Mutating a minibinder against a Lentihominibacter Hpt domain-containing protein

The target is an Hpt domain-containing protein from Lentihominibacter, possibly a single domain of it: MEYIWSEPNAEQNASTSICDVDQGIRNMGNNPDLFRKHFNKFKENSGKIVRELDKHISNSDYSNASILCHSIKGLSGMLGLTTLHLHMKDAEYFFHELAQQLEHAPDALIHAHKHVQKITHQLVIDLGQVCETEF

The starting design is a 74-residue minibinder: SDEEVERILREILAEAEEDERDPAMAAFVLLAFAIPFEGLDDEQADRLLERIVERYPDDAERLREAYEQFKEWR

Computed backbone of the complex, before any changes:
């Protein structure tokens, strides 16, 4: 079980520490207005992301937790959210492996619960930083 | 379902047309957001991309490249 961590950099510009803005703009056809619009849309949906992950975890549905992480990994890559992209990649892998382990070792969750909590806590931190970012 | 895909397509294209600069790319970005928030599987996402390409055929190569890059991030 891997420890997922991301400490905010000492940089004063939040967009520089969490987002490769130039890459995000390039991914959207070099259109800064399109990037800004959809970055803001992502901010508006951040609460839903947390609620859906919490729902899957509370149902012990780690397969769907992994699928959600997979989808957010894609959006974060497109938006240039490099830190969130990395964290979702690691979370996707962890939830996928946990789902498979539980099929043949039902007590695997006993050893995984702290890491599940770390993933959800880190997601709240990451999305909080996104929500504080303005363009 | 086919009805759900058609509804999502109509919503994507209606909003994409509001982007006077680059409606084709706007449609692609809207598809990318729809995948997690509408619960689209890979087949539905592929179908929607091809429908977007049909709407903006002059942008077909650019749209397919963006979609393949998006799939590589996922």
């Amino acid at each position: 079980m891997e420890y997922i961590w991301s400490e905010p950099n000492a940089e004063q510009n939040a967009s520089t520490s969490i987002c490769d803005v130039d890459q995000g703009i390039r991914n959207m056809g070099n259109n800064p207005d399109l990037f800004r619009k959809h970055f803001n849309k992502f901010k508006e949906n951040s609460g839903k992301i947390v609620r859906e992950l919490d729902k899957h975890i509370s149902n012990s549905d780690y397969s769907n937790a992994s699928i959600l992480c997979h989808s957010i990994k894609g959006l974060s890559g497109m938006l240039g959210l490099t830190t969130l992209h990395l964290h979702m990649k690691d979370a996707e892998y962890f939830f996928h492996e946990l789902a498979q382990q539980l099929e043949h070792a039902p007590d695997a969750l006993i050893h995984a619960h702290k890491h599940v909590q770390k993933i959800t806590h880190q997601l709240v931190i990451d999305l909080g930083q996104v929500c504080e970012t303005e363009f | 379902s086919d009805e759900e895909v058609e509804r999502i397509l109509r919503e994507i294209l209606a909003e994409a047309e509001e982007d006077e600069r680059d409606p084709a790319m706007a449609a692609f970005v809207l598809l990318a957001f729809a995948i997690p928030f509408e619960g689209l599987d890979d087949e539905q996402a592929d179908r929607l991309l091809e429908r977007i390409v049909e709407r903006y055929p002059d942008d077909a190569e650019r749209l397919r490249e963006a979609y393949e890059q998006f799939k590589e991030w996922r």

The site is mostly helical. Target residues Met28, Leu34, Phe42, Leu75 and Met78 offer nonpolar surface beside the small Gly74 and Gly77, while Asn27, Lys37, His38, Lys41, Asn45 and His70 offer polar groups. The binder meets them mainly with its second and fourth helices. All structures and binding outcomes here come from computation, not from measurement.

Each step mutates the running best, initially the starting design. Mutated residues always belong to the binder, and the partners they touch belong to the target.

Step 1. The mutations are p.Glu15Met/p.Phe37Met/p.Phe70Leu. Glu15 forms a salt bridge with target Lys37, Phe37 lies against Asn45, Ile49 and Leu75, and Phe70 covers Gly74, Leu75 and Met78. The predicted interaction loses much strength against the running best. No reliable bound structure emerges, so any explanation is tentative, but removing a charge pair and two aromatic rings together may cost too much.

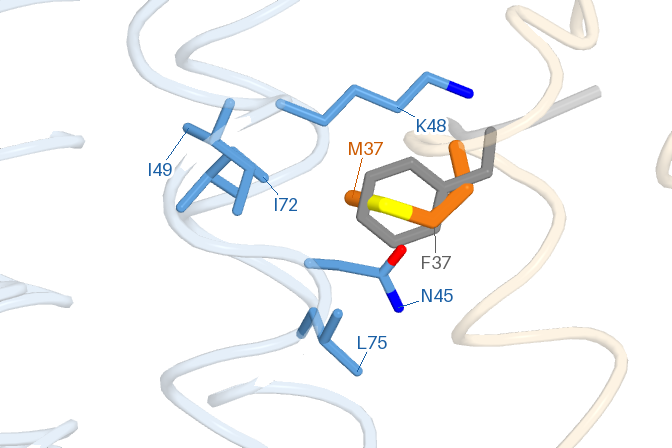
Binder p.Phe37Met near target Asn45, Ile49 and Leu75, with the old side chain gray, the new one orange and target residues blue. Throughout, dashed lines are the polar contacts of just the one model drawn; some don't hold up in repeat predictions, and the text doesn't count them.

Step 2. In p.Val29Ser/p.Arg74Asn, the original valine touches target Met28, Leu34 and His38. The arginine rests on His70 and Gly74 and makes a backbone hydrogen bond with Lys73. The variant is predicted to engage the target far less strongly than the running best does. Its placement is too uncertain to read contacts from, though a hydroxyl may be a poor match for the largely nonpolar surroundings of binder position 29.

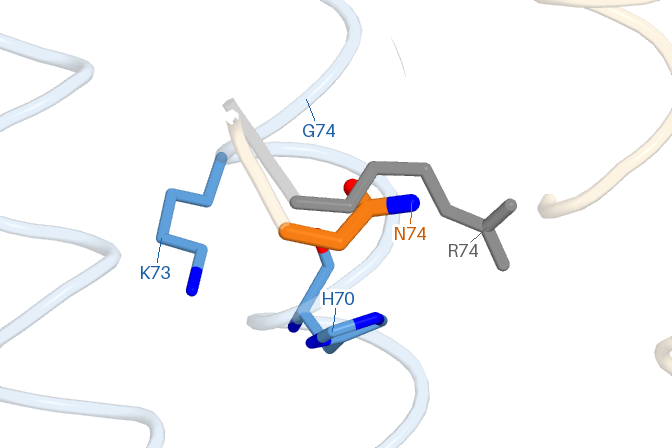
Binder p.Arg74Asn beside target His70, Lys73 and Gly74.

Step 3. Next comes p.Ala32Val/p.Phe37Leu. Ala32 sits against target Met78, and Phe37 against Asn45, Ile49 and Leu75. Relative to the running best, the variant is predicted to bind far worse. Val32 only grazes Leu75 and Met78, and Leu37 keeps just Asn45. Binder Phe33 and Phe70 lose Met78, and Pro36 loses Leu75, despite new polar links to target Lys41 and His70. The branched valine may be prying the nonpolar surfaces apart.

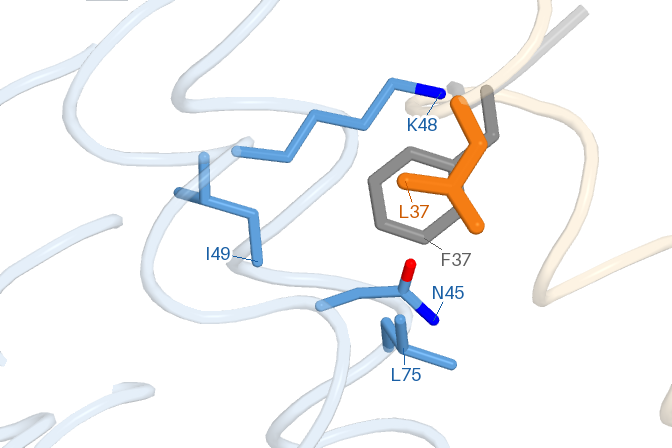
Binder p.Phe37Leu among target Asn45, Lys48, Ile49 and Leu75.

Step 4. The pair p.Val29Ala/p.Phe33His alters the second helix, where Val29 touches target Met28, Leu34 and His38, and Phe33 touches His38, Lys41, Phe42, Leu75 and Met78. Binding is expected to increase relative to the running best, and both mutations are carried forward. Ala29 retains Met28 and His38. His33 hydrogen-bonds to both the side chain and backbone of target His38 while still contacting Lys41 and Leu75. Binder Glu15 switches its salt bridge from Lys37 to Lys41. A polar ring plausibly suits this partly polar spot, and alanine may give it room, but their effects cannot be separated.

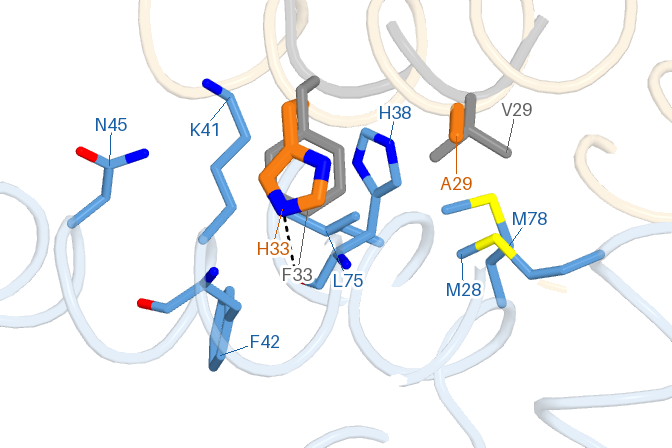
Binder p.Phe33His and p.Val29Ala near target Met28, His38, Lys41 and Leu75.

Step 5. The set p.His33Tyr/p.Ile35Arg/p.Phe37His/p.Trp73His follows. His33 bonds to target His38, Ile35 touches Ser71, Phe37 meets Asn45, Lys48 and Ile49, and Trp73 spans Asn27, Gly77, Met78 and His85. The modelled interaction loses a great deal of strength against the running best. With no dependable complex to inspect, no single mutation can be blamed.

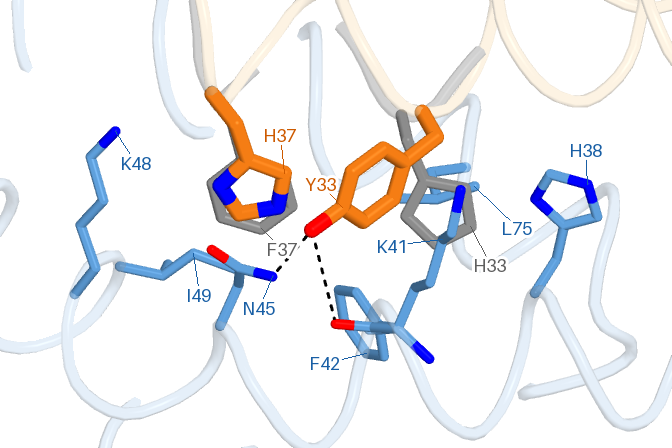
Binder p.His33Tyr and p.Phe37His near target His38, Lys41, Asn45 and Ile49.

Step 6. Here the mutations are p.Glu15Ile/p.Asp22Glu/p.His33Tyr/p.Ile35Leu. Glu15 pairs with target Lys41, Asp22 brushes Asn31, His33 bonds to His38, and Ile35 touches Ser71. The variant is expected to engage the target much less strongly than the running best does. Its position on the target is unresolved. Isoleucine cannot form the salt bridge, and tyrosine may not reproduce histidine's bonding geometry.

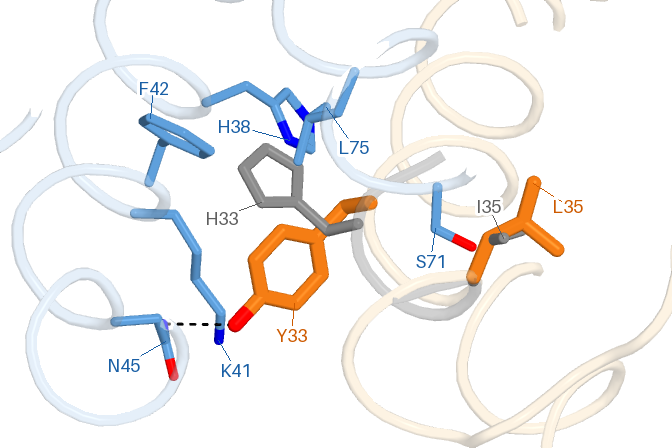
Binder p.His33Tyr and p.Ile35Leu near target His38, Lys41 and Ser71.

Step 7. Before p.Glu15Lys/p.Leu30Phe/p.Arg74Lys, Glu15 pairs with target Lys41, Leu30 touches His38, and Arg74 holds His70 and Lys73. Relative to the running best, the variant is expected to bind much worse. Lys74 preserves the arginine's contacts and Phe30 reaches both His38 and Lys41, but Lys15 puts a positive charge close to target Lys41. Repulsion in place of attraction is the likeliest cause.

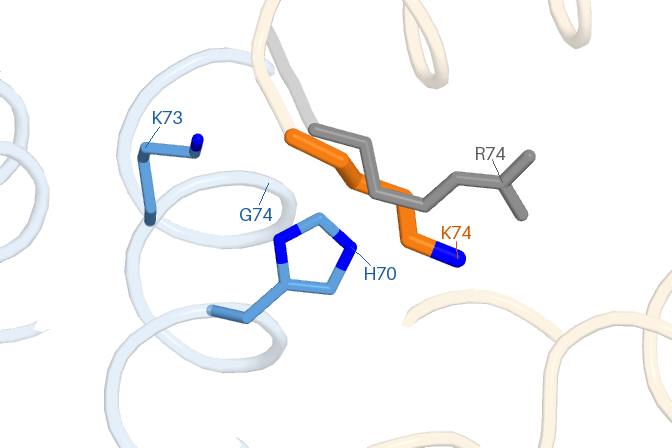
Binder p.Arg74Lys beside target His70, Lys73 and Gly74.

Step 8. The combination p.Glu15Gln/p.Asp22Leu/p.Ala32Val changes the partner of target Lys41, a loop residue that skims Asn31, and the alanine on Met78. Binding is expected to decrease sharply relative to the running best. Gln15 finds no lasting partner, Leu22 merely brushes Gly29, and Val32 presses on Leu75 and Met78. Glutamine has glutamate's shape without its charge, which suggests the charge matters, although valine at position 32 is again a suspect.

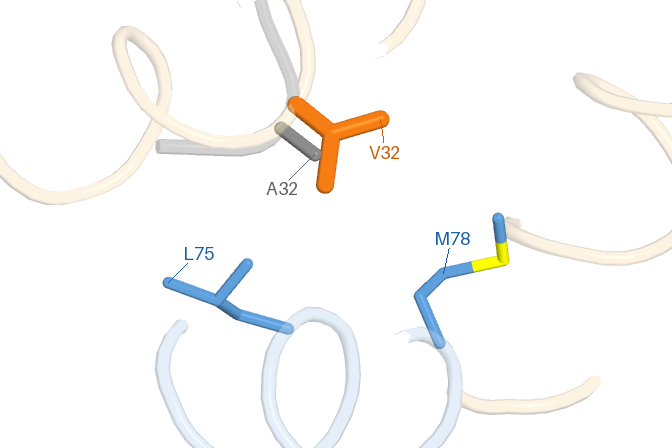
Binder p.Ala32Val beside target Leu75 and Met78.

Step 9. In p.Met25Asn/p.Phe37Gln/p.Asp42Tyr, the outgoing Met25 touches target Met28, Phe37 touches Asn45, Lys48 and Ile49, and Asp42 hydrogen-bonds to His70. The computed interaction is far weaker than that of the running best. No trustworthy binding arrangement appears. Making two nonpolar contacts polar, while removing an acid beside a histidine, could each contribute.

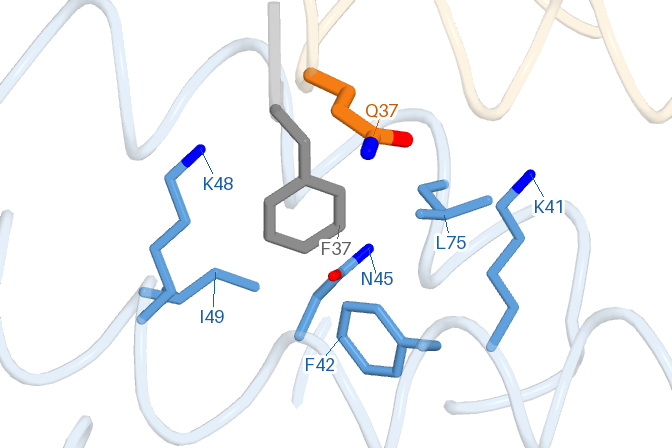
Binder p.Phe37Gln among target Asn45, Lys48 and Ile49.

Step 10. The mutations are p.Glu15Asp/p.Ala29Ile/p.Arg74Phe. Glu15 reaches target Lys41, Ala29 touches Met28 and His38, and Arg74 meets His70 and Lys73. The variant is predicted to engage the target far less strongly than the running best does. The shorter Asp15 loses the salt bridge and only grazes Lys37. Ile29 adds Leu34 and Met78, and Phe74 adds Gly74, but binder His33 loses its bond to the His38 side chain. Extra packing apparently fails to repay the lost polar links.

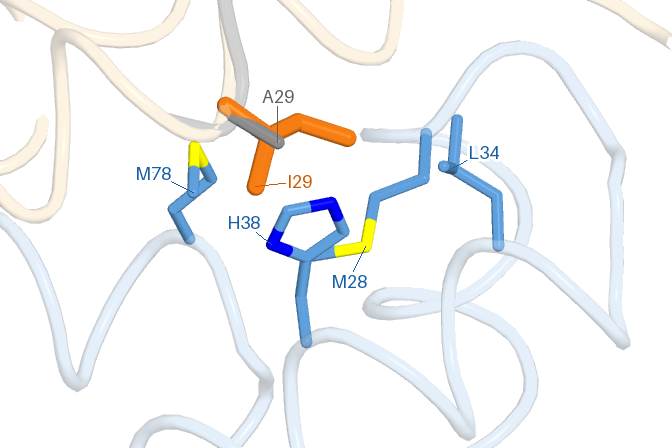
Binder p.Ala29Ile among target Met28, Leu34, His38 and Met78.

Step 11. Next is p.Asp19Trp/p.Phe28Ile/p.Pro36Gln/p.Trp73Asn. Asp19 brushes target Leu34, Phe28 rests on Met78, Pro36 touches Ser71 and Ile72, and Trp73 covers Asn27, Gly77, Met78 and His85. Relative to the running best, the variant is predicted to bind far worse. The model cannot place it with confidence, so the cause is open, though asparagine is too small to cover the surface that tryptophan does.

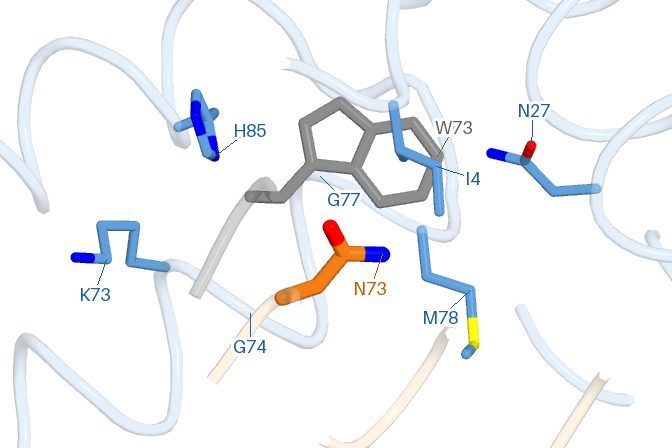
Binder p.Trp73Asn near target Asn27, Gly77, Met78 and His85.

Step 12. The set p.Glu15Pro/p.Phe28Ile/p.Phe37Leu/p.Gln69Phe replaces the partner of target Lys41, the ring on Met78, the ring on Asn45, Lys48 and Ile49, and a glutamine that skims Asn27. Binding is expected to fall steeply relative to the running best. No convincing complex results. Proline removes the salt bridge and may also distort the binder's first helix, so little can be concluded about the other mutations.

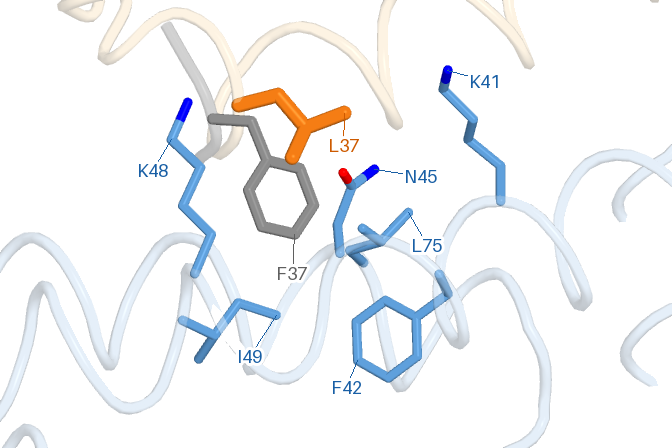
Binder p.Phe37Leu near target Phe42, Asn45, Lys48 and Ile49.

Step 13. Before p.Ala32Gly/p.Pro36Ile/p.Asp42Asn, Ala32 touches target Met78, Pro36 touches Ser71 and Ile72, and Asp42 bonds to His70. The predicted interaction loses strength against the running best. Ile36 adds Leu75, but Gly32 makes only glancing contact with Leu75 and Met78, and Asn42 loses the hydrogen bond. That loss, or glycine's tendency to loosen a helix, may outweigh the added packing.

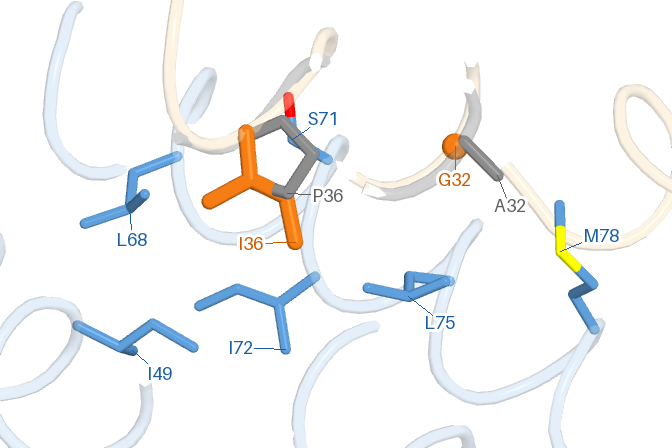
Binder p.Pro36Ile and p.Ala32Gly near target Ser71, Ile72, Leu75 and Met78.

Step 14. In p.Ala29Ile/p.Phe70Leu/p.Arg74Ile, the alanine starts on target Met28 and His38, the phenylalanine on Gly74 and Met78, and the arginine on His70 and Lys73. The variant is modelled as engaging the target much less strongly than the running best does. Leu70 loses Met78, and Ile74 keeps only faint contacts. Ile29 again reaches Leu34 and Met78, and binder His33 again loses its bond to the His38 side chain. The repetition suggests that bulk at position 29 disturbs this bond.

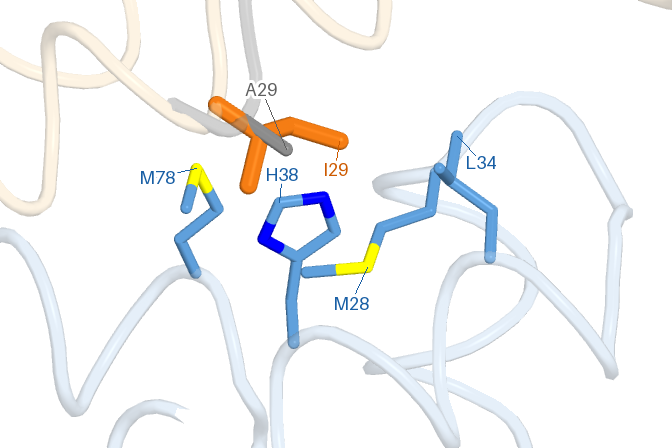
Binder p.Ala29Ile near target Met28, Leu34, His38 and Met78.

Step 15. The mutations are p.Ile35Met/p.Glu65Ala/p.Glu72Gly/p.Trp73Tyr. Ile35 touches target Ser71, neither glutamate has a regular partner, and Trp73 covers Asn27, Gly77, Met78 and His85. Relative to the running best, the variant is predicted to bind better, and all four mutations are kept. Tyr73 preserves the tryptophan's contacts, adds Gly74 and hydrogen-bonds to Asn27. Met35 just brushes Ser71, while Ala65 and Gly72 make no persistent contact. A flat ring with a polar tip is the most visible explanation, though tyrosine is not tested alone.

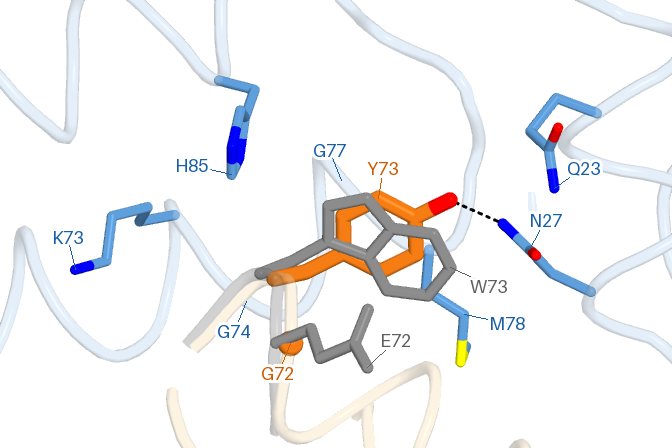
Binder p.Trp73Tyr and p.Glu72Gly, shown with target Asn27, Gly74, Gly77, Met78 and His85.

Step 16. Next comes p.Leu30Ile/p.His33Tyr/p.Pro36Ser/p.Tyr73Phe. Leu30 touches target His38 and Lys41, His33 bonds to His38, Pro36 meets Ser71 and Ile72, and Tyr73 bonds to Asn27. Binding is expected to decrease greatly relative to the running best. Ile30 only skims His38, and Ser36 shifts to Leu75. Tyr33 bonds to the backbone of His38 but not its side chain. Phe73 loses Asn27, although binder Gln69 picks up a bond to it. The aromatic packing largely survives, so the lost side-chain bonds are plausible causes.

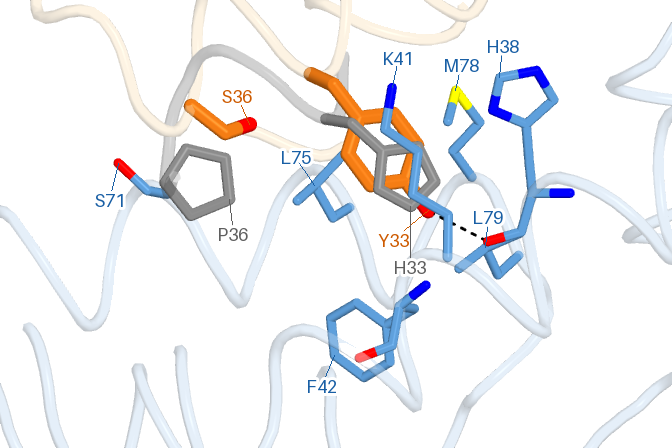
Binder p.His33Tyr and p.Pro36Ser near target His38, Lys41, Ser71 and Leu75.

Step 17. Before p.Phe28Leu/p.Leu30Asn/p.Phe37Leu, Phe28 rests on target Met78, Leu30 on His38 and Lys41, and Phe37 on Phe42, Asn45 and Ile49. The predicted interaction gains strength over the running best, and all three mutations are carried forward. Leu28 keeps Met78, Leu37 touches Asn45 and Lys48, and Asn30 hydrogen-bonds to Lys41. That bond may outweigh the loss of binder Ala32's contact with Met78 and Pro36's with Ile72. Leu37 also appears in steps 3 and 12, so those losses may owe more to its companions.

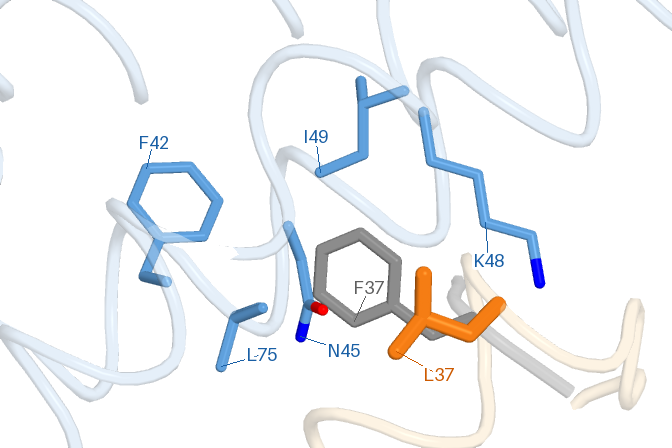
Binder p.Phe37Leu among target Phe42, Asn45, Lys48 and Ile49.

Step 18. In p.His33Leu/p.Pro36Val/p.Arg74Asp, the outgoing histidine bonds to target His38, the proline touches Ser71, and the arginine holds His70 and Lys73. The variant is predicted to engage the target less strongly than the running best does. Val36 spreads over Ile49, Ser71, Ile72 and Leu75, but Leu33 keeps only Lys41, and Asp74 has no stable contact. Binder Asn30 trades its bond to Lys41 for one to His38. Once more, added nonpolar contact seems not to replace the original polar links.

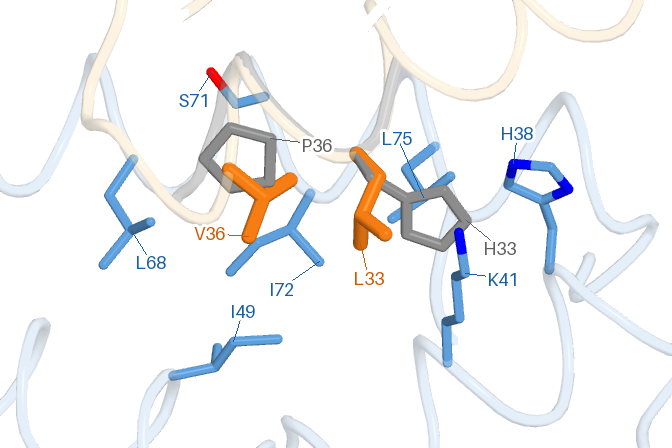
Binder p.His33Leu and p.Pro36Val near target His38, Lys41, Ile49, Ser71 and Leu75.

The best design overall is that of step 17, combining the mutations from steps 4, 15 and 17. It has a confidently modelled interface and is predicted to bind far better than the starting design: SDEEVERILREILAEAEEDERDPAMAALANLAHAMPLEGLDDEQADRLLERIVERYPDDAERLRAAYEQFKGYR

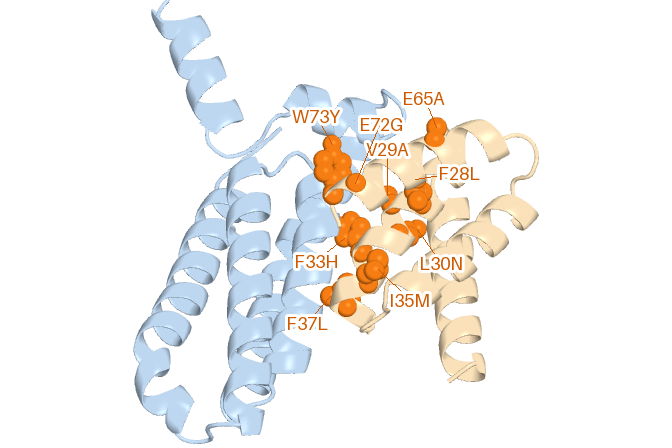
The final complex, with the target pale blue, the binder pale orange and side chains that differ from the start as orange spheres.

For this target, the predictions favor nonpolar packing around Met78 framed by well-placed polar groups, with the caveat that every mutation is judged in combination. On the binder, they favor histidine at 33 to bond with target His38, and glutamate at 15 and asparagine at 30 to meet Lys41. They also favor tyrosine at 73, lying over target Gly74, Gly77 and Met78 and bonding to Asn27, with Asp42 and Arg74 retained beside target His70. Small alanines suit binder positions 29 and 32, leucine serves at 28 and 37, and Met25, Pro36 and Phe70 complete the packing. The predictions argue against a positive, neutral or shortened side chain at 15, branched bulk at 29 or 32, tyrosine or leucine at 33, and giving up hydrogen bonds merely to touch more surface.